# Mutating a helical minibinder against FlgC

The starting design is a 75-residue minibinder whose two helices lie against a mostly helical face of FlgC, a flagellar basal body rod protein from Hyphomicrobiales. Every structure here is a model, and every binding effect is computed from those models rather than measured.

Target sequence: MSLFSAMSIARSGLDASTRRLEAAASNIANQRTTGPVPGADGATTAYRALAVRETDLPGGGVRTEIVPRSPGWTVEPGPGDPNADERGLVAAPNVDIVTETSDLLMARIGYAAAAKVMKVADDMQKTATDMFV

Starting design: MSREERREELREFYERRFEKIQEILDKVLEIIEEQQEARRNGDDIDSTQDRIREIVYDMKKDRLEDEREEQRLLL

Predicted structure:
């Protein structure tokens, strides 16, 4: 593994953890953002929950993107919800607070791991520079 | 700027990023605890939702600024 590969892997890990934090925090902030159950056109104003997709890169590291969760919302009872239809149902974000909290804790662990890799890469770069001075 | 100075600035940049993200994570987790307490007491959670939403907005803005700073330091 080269010095540049270690830096690239570390940066990809920092990005992955940041995106997981953003997705989980957004889901929690919008967990009650319901909308009307969609009609034939499939449209609703309900918040669509977010997921993270990771793809391993050749040579190490990951590519991370935030994508809509599948499904992004579910049909649920919403008593007293202004978006409820005549059946009392709403489109509610597909958010589970326990799962989102777990994702935040995983993001913390991943960020700490990436920071350690970055420090190792920095130490390797310092050693290489000192050899050529 | 010398190679040593650039390396130190990059190190300090990532250390600041790490500390900032840890602070944000701690704050969000604390707000989640407040939210769960409110639910147990039958209180509304709108203020905790708004506070987390504001944090998410600030996080996205900070990420863009951090990406610009990182690019400058890598040049």
């Amino acid at each position: 593994m080269s010095l540049f590969s270690a830096m690239s892997i570390a940066r990809s890990g920092l990005d992955a953890s940041t995106r997981r934090l953003e997705a989980a925090a957004s889901n929690i902030a919008n967990q009650r953002t319901t909308g009307p159950v969609p009609g034939a056109d499939g449209a609703t104003t309900a918040y669509r929950a977010l997921a993270v997709r990771e793809t391993d890169l050749p040579g190490g590291g990951v590519r991370t993107e935030i994508v809509p969760r599948s499904p992004g919302w579910t049909v649920e009872p919403g008593p007293g919800d202004p978006n409820a239809d005549e059946r009392g149902l709403v489109a509610a974000p597909n958010v589970d607070i326990v799962t989102e909290t777990s994702d935040l804790l995983m993001a913390r662990i991943g960020y700490a791991a990436a920071a350690k890799v970055m420090k190792v890469a920095d130490d390797m770069q310092k050693t290489a520079t000192d050899m050529f001075v | 700027m010398s190679r040593e100075e650039r390396r130190e600035e990059l190190r300090e940049f990532y250390e600041r990023r790490f500390e900032k993200i840890q602070e944000i994570l701690d704050k969000v987790l604390e707000i989640i605890e407040e939210q769960q307490e409110a639910r147990r007491n039958g209180d509304d959670i709108d203020s905790t939702q708004d506070r987390i939403r504001e944090i998410v907005y600030d996080m996205k803005k900070d990420r863009l600024e951090d990406e610009r700073e990182e690019q400058r330091l890598l040049l």

Along helix 1, binder Y14, F18, I21, L25, L29 and I32 cover a largely nonpolar stripe that includes target L14, L21, I28, L104 and Y111. Helix 2 sets I52, V56 and M59 against the stretch from target L21 to A29. At one end, binder R7 and E70 form salt bridges with target D122 and R11. At the other, binder Q35, R39, I45 and D46 meet the target loop carrying Q31 and R32. This design is the first running best.

## Variant 1: D46N and R53M

Next to the running best, the D46N/R53M variant is predicted to bind the target worse. On helix 2, neutral N46 gives up the salt bridge to target R32. Binder M53 still touches target A29 but cannot donate arginine's hydrogen bond to its backbone. Removing either charged side chain could account for the decline.

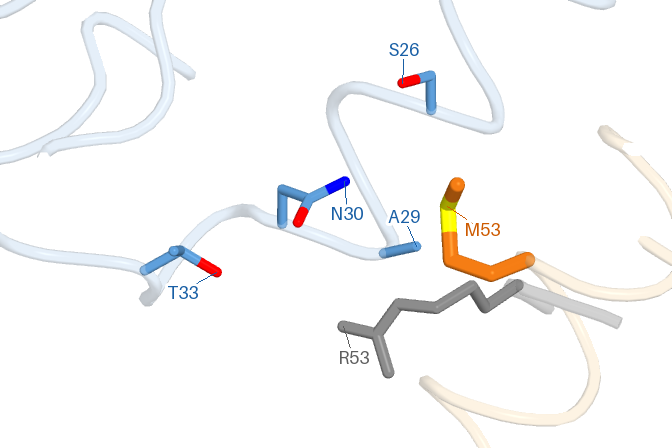
R53M beside target S26, A29, N30 and T33, with the old side chain gray, the new one orange and target residues blue. Each close-up shows one of several predicted models, with close polar atoms joined by dashes; a bond that most other predictions lack is treated as absent in the text.

## Variant 2: R7F and E70R

Versus the running best, the R7F/E70R variant is expected to be the weaker binder. Binder F7 trades the salt bridge with target D122 for contact with target L3, M7 and Q125. E70R turns an attraction to target R11 into a meeting of positive charges. The new packing apparently cannot repay the lost charge pairs.

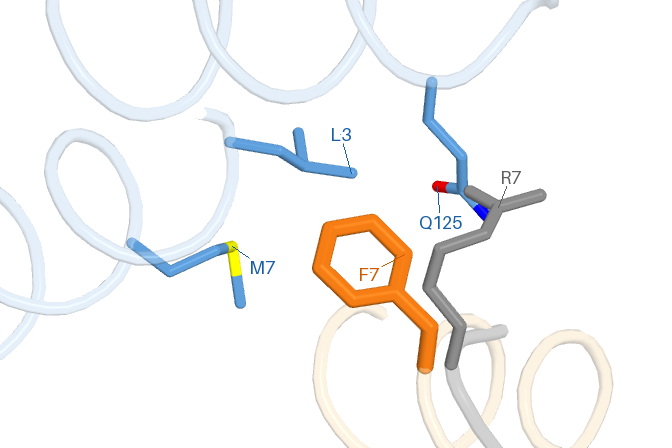
R7F near target L3, M7 and Q125, with the old binder laid onto the new pose.

## Variant 3: E8K, L29F and Q49S

My prediction is that E8K, L29F and Q49S together strengthen binding. On helix 1, F29 keeps leucine's contacts with target L104 and L105 and also reaches target R108. Binder S49 rests against target A29 in place of glutamine's backbone hydrogen bond, while position 8 stays off the interface. Binder Q22 and R53 gain hydrogen bonds to target R108 and N30, although binder D46 loses its salt bridge. No single mutation can take the credit, and all three enter the running best.

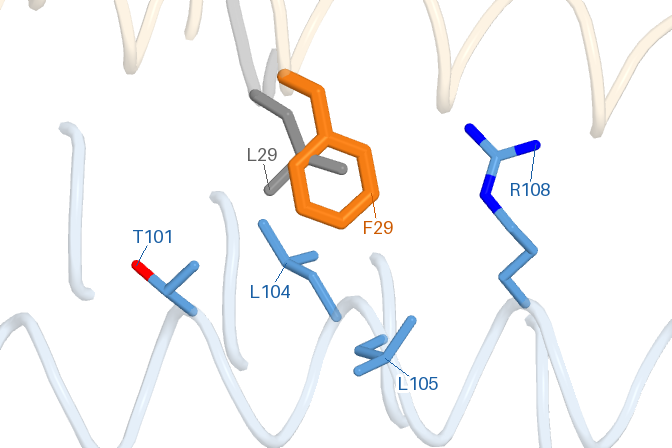
L29F among target T101, L104, L105 and R108.

## Variant 4: L25K and R53V

Next to the running best, the L25K/R53V variant binds far worse in the model. Binder L25 sits midway along helix 1 against target L21 and R108. Lysine keeps only the former contact and probably pays for carrying a charge into that greasy site. Binder V53 merely grazes target A29, losing the hydrogen bonds to it and to target N30.

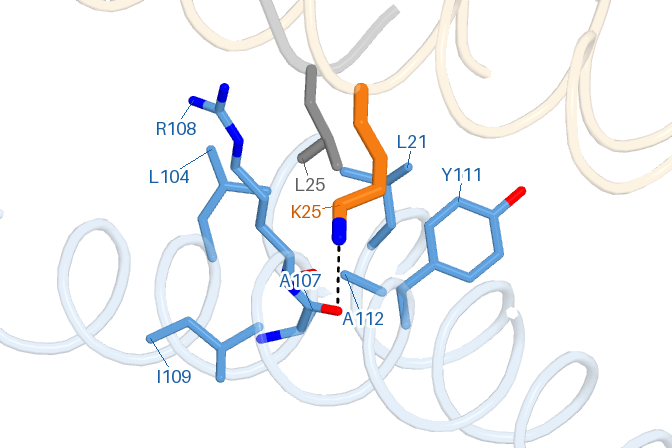
L25K surrounded by target residues including L21, L104, R108 and Y111.

## Variant 5: I21M and F29Q

The I21M/F29Q variant is predicted to be about as good a binder as the running best. Flexible binder M21 keeps target Y111 and adds T18, while binder Q29 lets go of target L104 and L105 and only brushes R108. Either a gain offsets a loss or the ring at position 29 matters little. Neither mutation is kept.

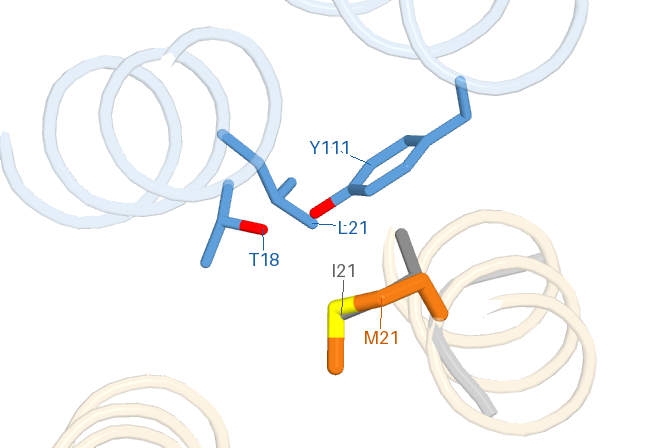
I21M with target T18, L21 and Y111.

## Variant 6: R11K and R53K

I expect R11K and R53K to leave binding essentially unchanged. Binder K11 stays against target D122 without the salt bridge that arginine makes in the running best. Binder K53 touches target A29 but drops the hydrogen bonds to A29 and N30. Since methionine and valine here appear in poorer variants, a long, positive side chain may matter more than those bonds. The running best keeps both arginines.

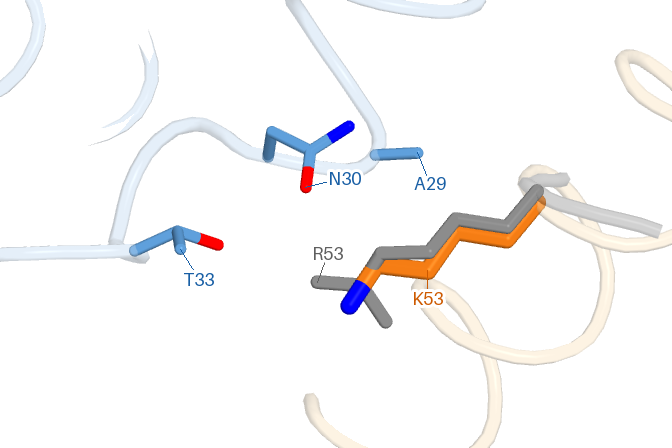
R53K next to target A29, N30 and T33.

## Variant 7: R11L and I21L

Next to the running best, the R11L/I21L variant is computed to bind about equally well. Binder L11 leaves target D122 for the nonpolar target M7. Binder L21, like methionine before it, touches target T18 and Y111, and binder Q22 moves its hydrogen bond from target R108 to Y111. Both mutated positions seem tolerant, and the running best stands.

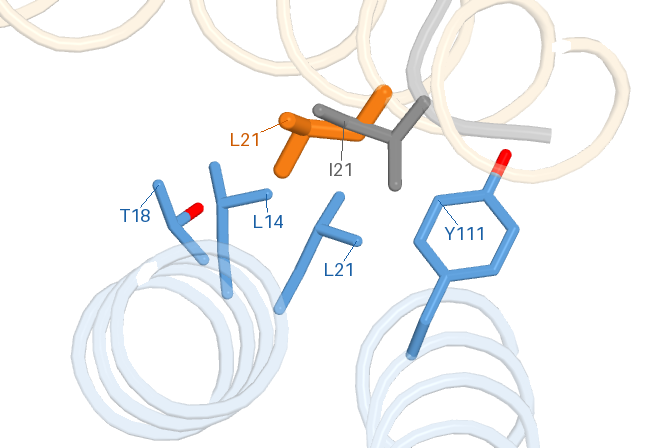
Binder I21L facing target L14, T18, L21 and Y111.

## Variant 8: R7V and Q35S

Versus the running best, the R7V/Q35S variant is predicted to be much the weaker binder. Binder V7 loses the salt bridge to target D122 and the contacts with target Q125 and K126. Binder S35 no longer reaches target Q31, and binder R39 and I45 lose their hold on the same loop. The shorter side chains appear to loosen both ends of helix 1 at once.

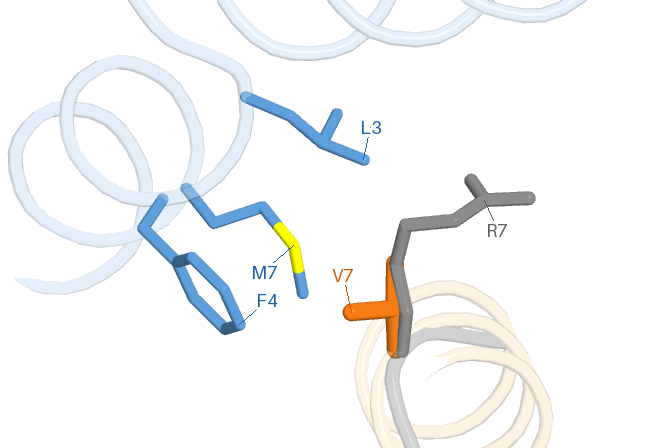
R7V with target L3, F4 and M7, the old binder superimposed on the new pose.

## Variant 9: V56L and M59K

My prediction is that V56L and M59K leave binding about where it is. On helix 2, L56 covers target A25 and S26 just as valine does. Binder K59 gives up contact with target L21 but forms a salt bridge with target E22, plausibly an even exchange of nonpolar contact for charge pairing. Neither is carried forward.

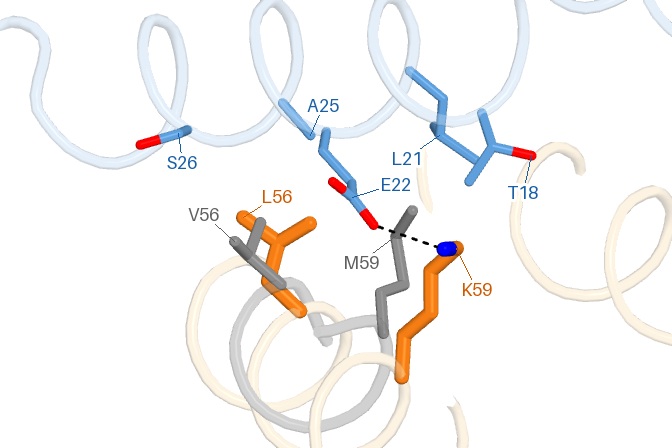
V56L and M59K opposite target T18, L21, E22, A25 and S26.

## Variant 10: F29L, S49W and L74E

Next to the running best, the F29L/S49W/L74E variant is modelled as binding far worse. Binder L29 only skims target T101 and L105, and binder E74 loses a faint contact with target R11. Binder W49 leaves target A29 to lean on Q31 and R32, while the loop contacts of binder Q35, R39 and I45 disappear. I suspect the bulky indole crowds them out, though it is not tested alone.

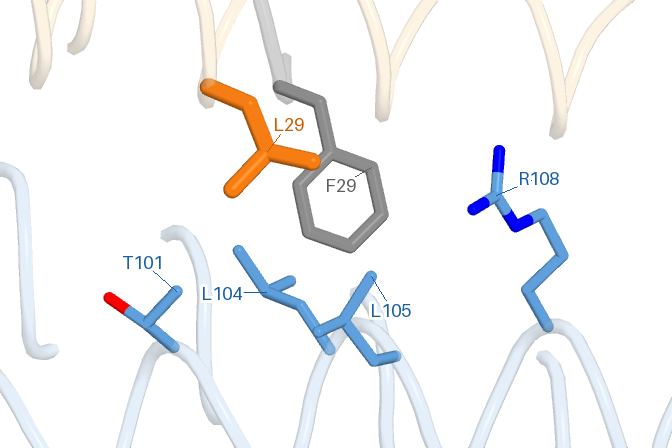
F29L near target T101, L104, L105 and R108.

## Variant 11: R7H and Q22T

Versus the running best, the R7H/Q22T variant is expected to be the weaker binder. Binder H7 hydrogen-bonds to target Q125 but, being shorter and mostly neutral, makes no salt bridge with target D122. Binder T22 loses the hydrogen bond to target R108 and scarcely reaches Y111. Variant 7 loses that bond without clear cost, which makes position 7 the likelier cause.

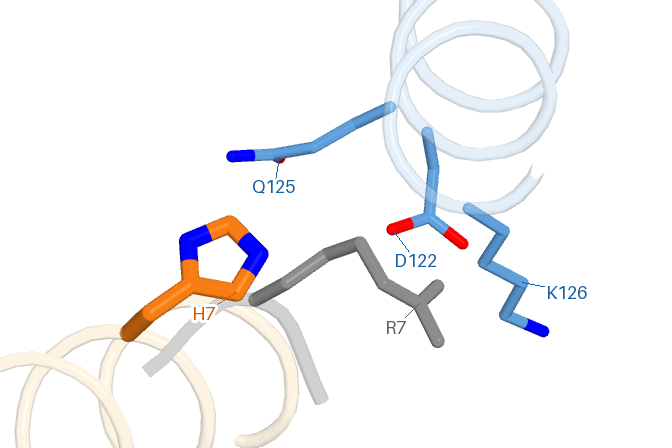
R7H beside target D122, Q125 and K126.

## Variant 12: F18I, I52L and R63K

I expect F18I, I52L and R63K to make little difference to binding. Binder I18 keeps target A115 and exchanges Y111 for L14, while binder L52 keeps target A29 and exchanges A25 for I28. Binder K63 preserves the salt bridge to target E22. Each mutation conserves nonpolar character or charge, which may explain the tie. The running best is unchanged.

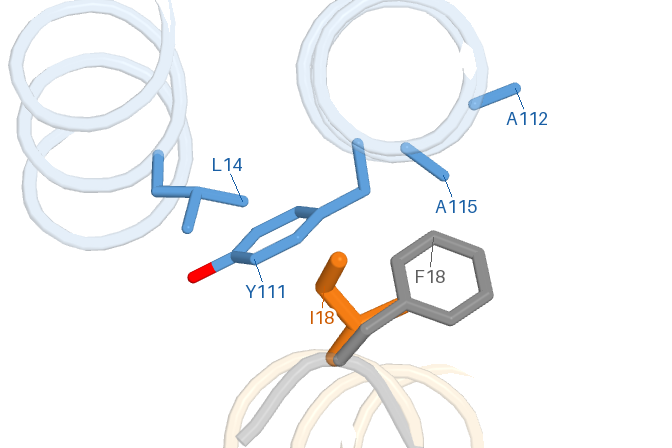
F18I among target L14, Y111, A112 and A115.

## Variant 13: I52E and R63D

Next to the running best, the I52E/R63D variant is predicted to bind far worse. Binder E52 places a carboxylate against nonpolar target I28 and A29, where leucine is tolerated, so shedding water from that charge is a likely cost. Binder D63 gains a salt bridge to target R19 but now opposes target E22, arginine's former partner. Both mutations may contribute.

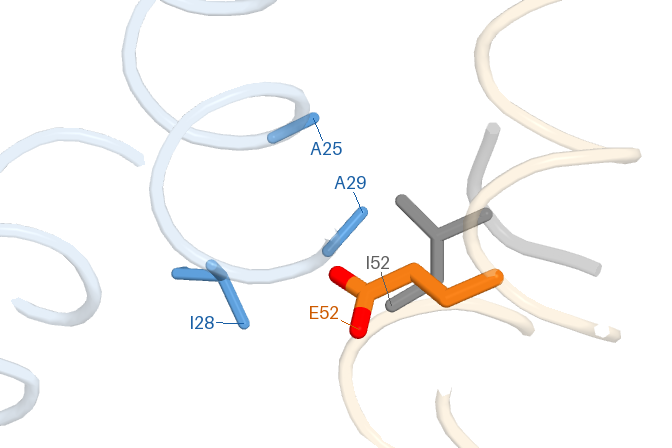
I52E with target A25, I28 and A29.

## Variant 14: Q22S, Q35E and L74K

Versus the running best, the Q22S/Q35E/L74K variant is computed to be a far weaker binder. Binder E35 swaps the hydrogen bond to target Q31 for a salt bridge with R32, and binder R39 and I45 again lose their loop contacts. Binder S22 drops the hydrogen bond to target R108, and binder K74 brings a positive charge near target R11. The new salt bridge seems a poor substitute for the original grip on the loop.

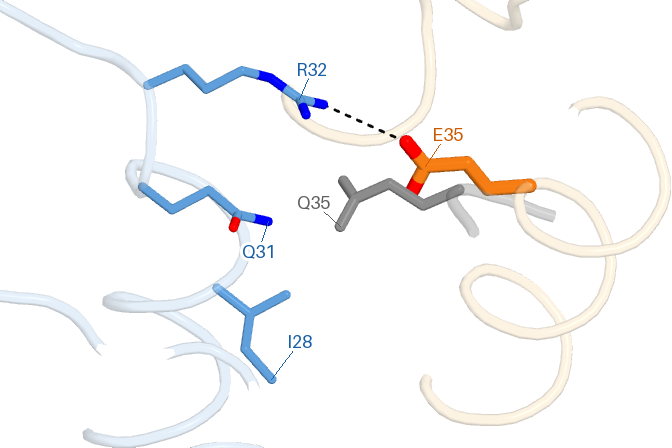
Q35E near target I28, Q31 and R32.

## Variant 15: R3E and K60A

My prediction is that R3E and K60A leave binding roughly unchanged. Binder position 3 has no lasting contact with either charge, and binder A60 removes only a glancing touch on target E22. Both positions look peripheral, and neither mutation is kept.

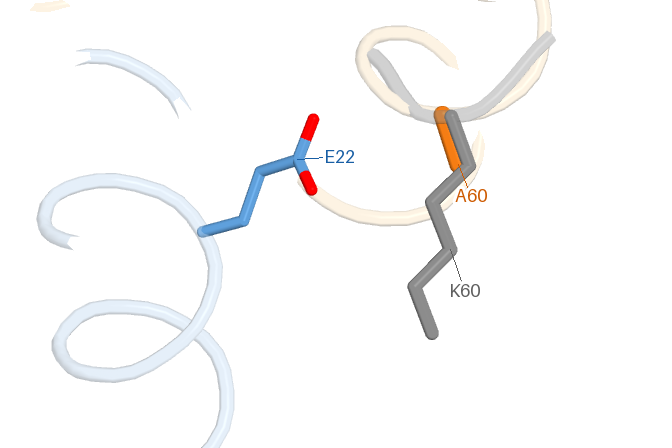
K60A opposite target E22.

## Variant 16: Q22H and L75S

Next to the running best, the Q22H/L75S variant is predicted to bind the target better. In place of glutamine's hydrogen bond to target R108, binder H22 lies against target Y111 and hydrogen-bonds to it, a combination suited to a polar ring. Nearby, binder F18 gains target A114, and binder I21 gains target S17 and T18. The binder's terminal position 75 has no steady contact before or after, so histidine is the more plausible cause. Both mutations join the running best.

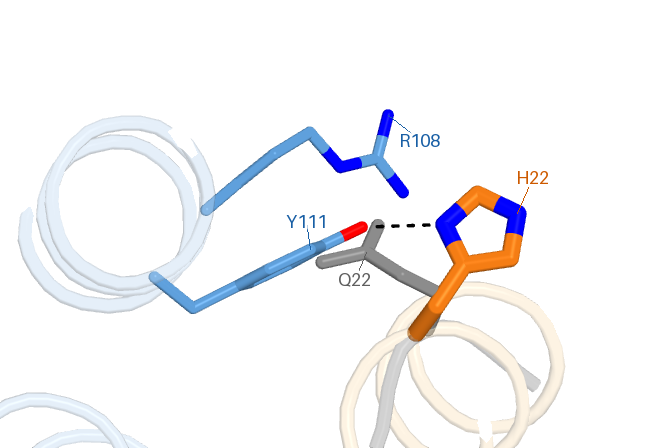
Q22H with target R108 and Y111.

## Variant 17: F18I and S49N

Versus the running best, the F18I/S49N variant is expected to be about as good a binder. Binder I18 retains target L14 and A115 but loses the ring's reach to Y111, A114 and M118. Binder N49 keeps target A29 and adds a hydrogen bond to Q31, and binder D46 regains its salt bridge with target R32. These changes may cancel, and the running best stays.

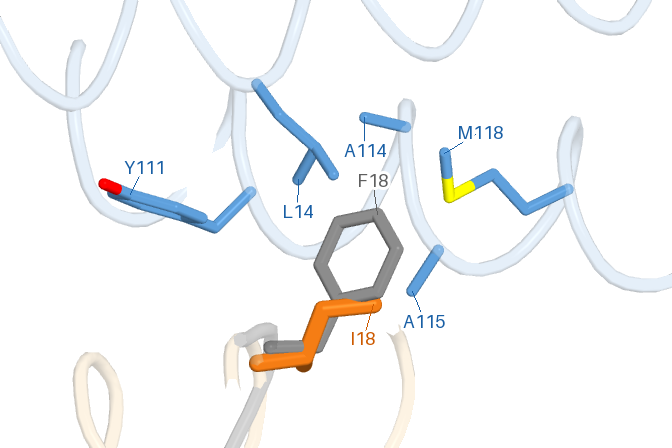
F18I against target L14, Y111, A114, A115 and M118.

## Variant 18: F29L and R39K

My prediction is that F29L and R39K strengthen binding. Binder L29 keeps target L104 but gives up L105 and R108. Binder K39, like arginine, hydrogen-bonds to target Q31 close to the positive R32. Elsewhere, binder I21 gains target L14, and binder E67 loses a salt bridge to target R19. These contacts do not readily explain the improvement. Both mutations are carried forward.

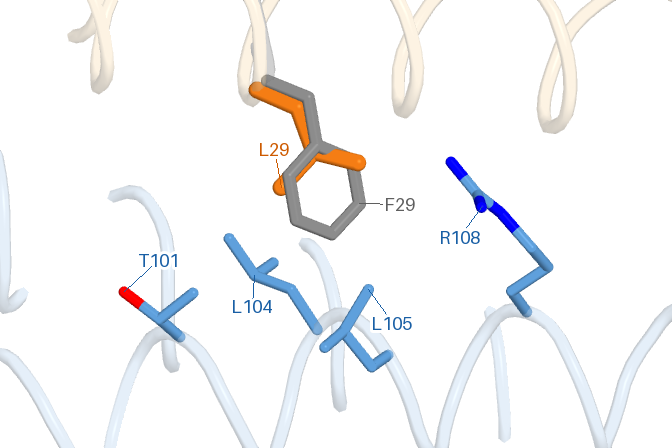
F29L beside target T101, L104, L105 and R108.

## The final design

Variant 18 is the overall best, with a confidently modelled interface and far better predicted binding than the start. It carries E8K, Q22H, R39K, Q49S and L75S, with position 29 back at leucine.

Final design: MSREERRKELREFYERRFEKIHEILDKVLEIIEEQQEAKRNGDDIDSTSDRIREIVYDMKKDRLEDEREEQRLLS

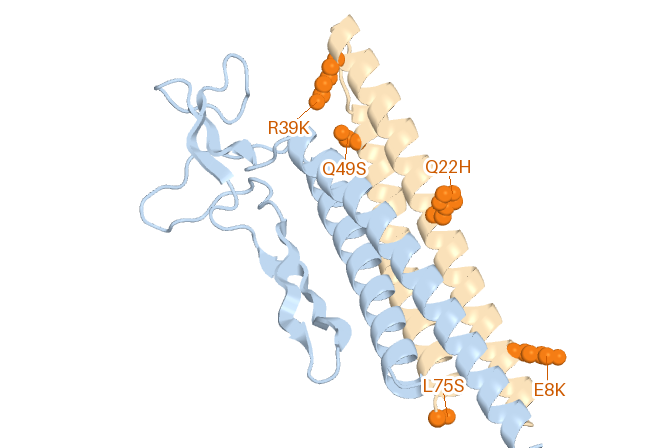
The whole final complex, with the target pale blue, the binder pale orange and side chains that differ from the start as orange spheres.

## What FlgC wants from a binder

Because mutations are always tested in groups, preferences at single positions are inferences. The predictions favor a nonpolar core, with binder Y14, F18, I21 and L25 over target M118, L14, Y111 and L21, and binder I52 and V56 over target A25 to A29. Nonpolar swaps are tolerated at binder positions 18, 21, 52 and 56, and position 29 shows no consistent need for a ring. Histidine is favored at binder position 22, against target Y111.

Around that core, the predictions favor binder R7 pairing with target D122, and binder Q35 with lysine or arginine at 39 holding target Q31 while binder I45 covers the same loop. They also favor keeping long, positive side chains at binder positions 53 and 63, and an acid at 70 opposite target R11.

The largest predicted losses accompany a charge at binder position 25 or 52, or a broken grip on the target's Q31–R32 loop, as seen in variants with serine or glutamate at binder position 35 or tryptophan at 49. Those are the changes to avoid.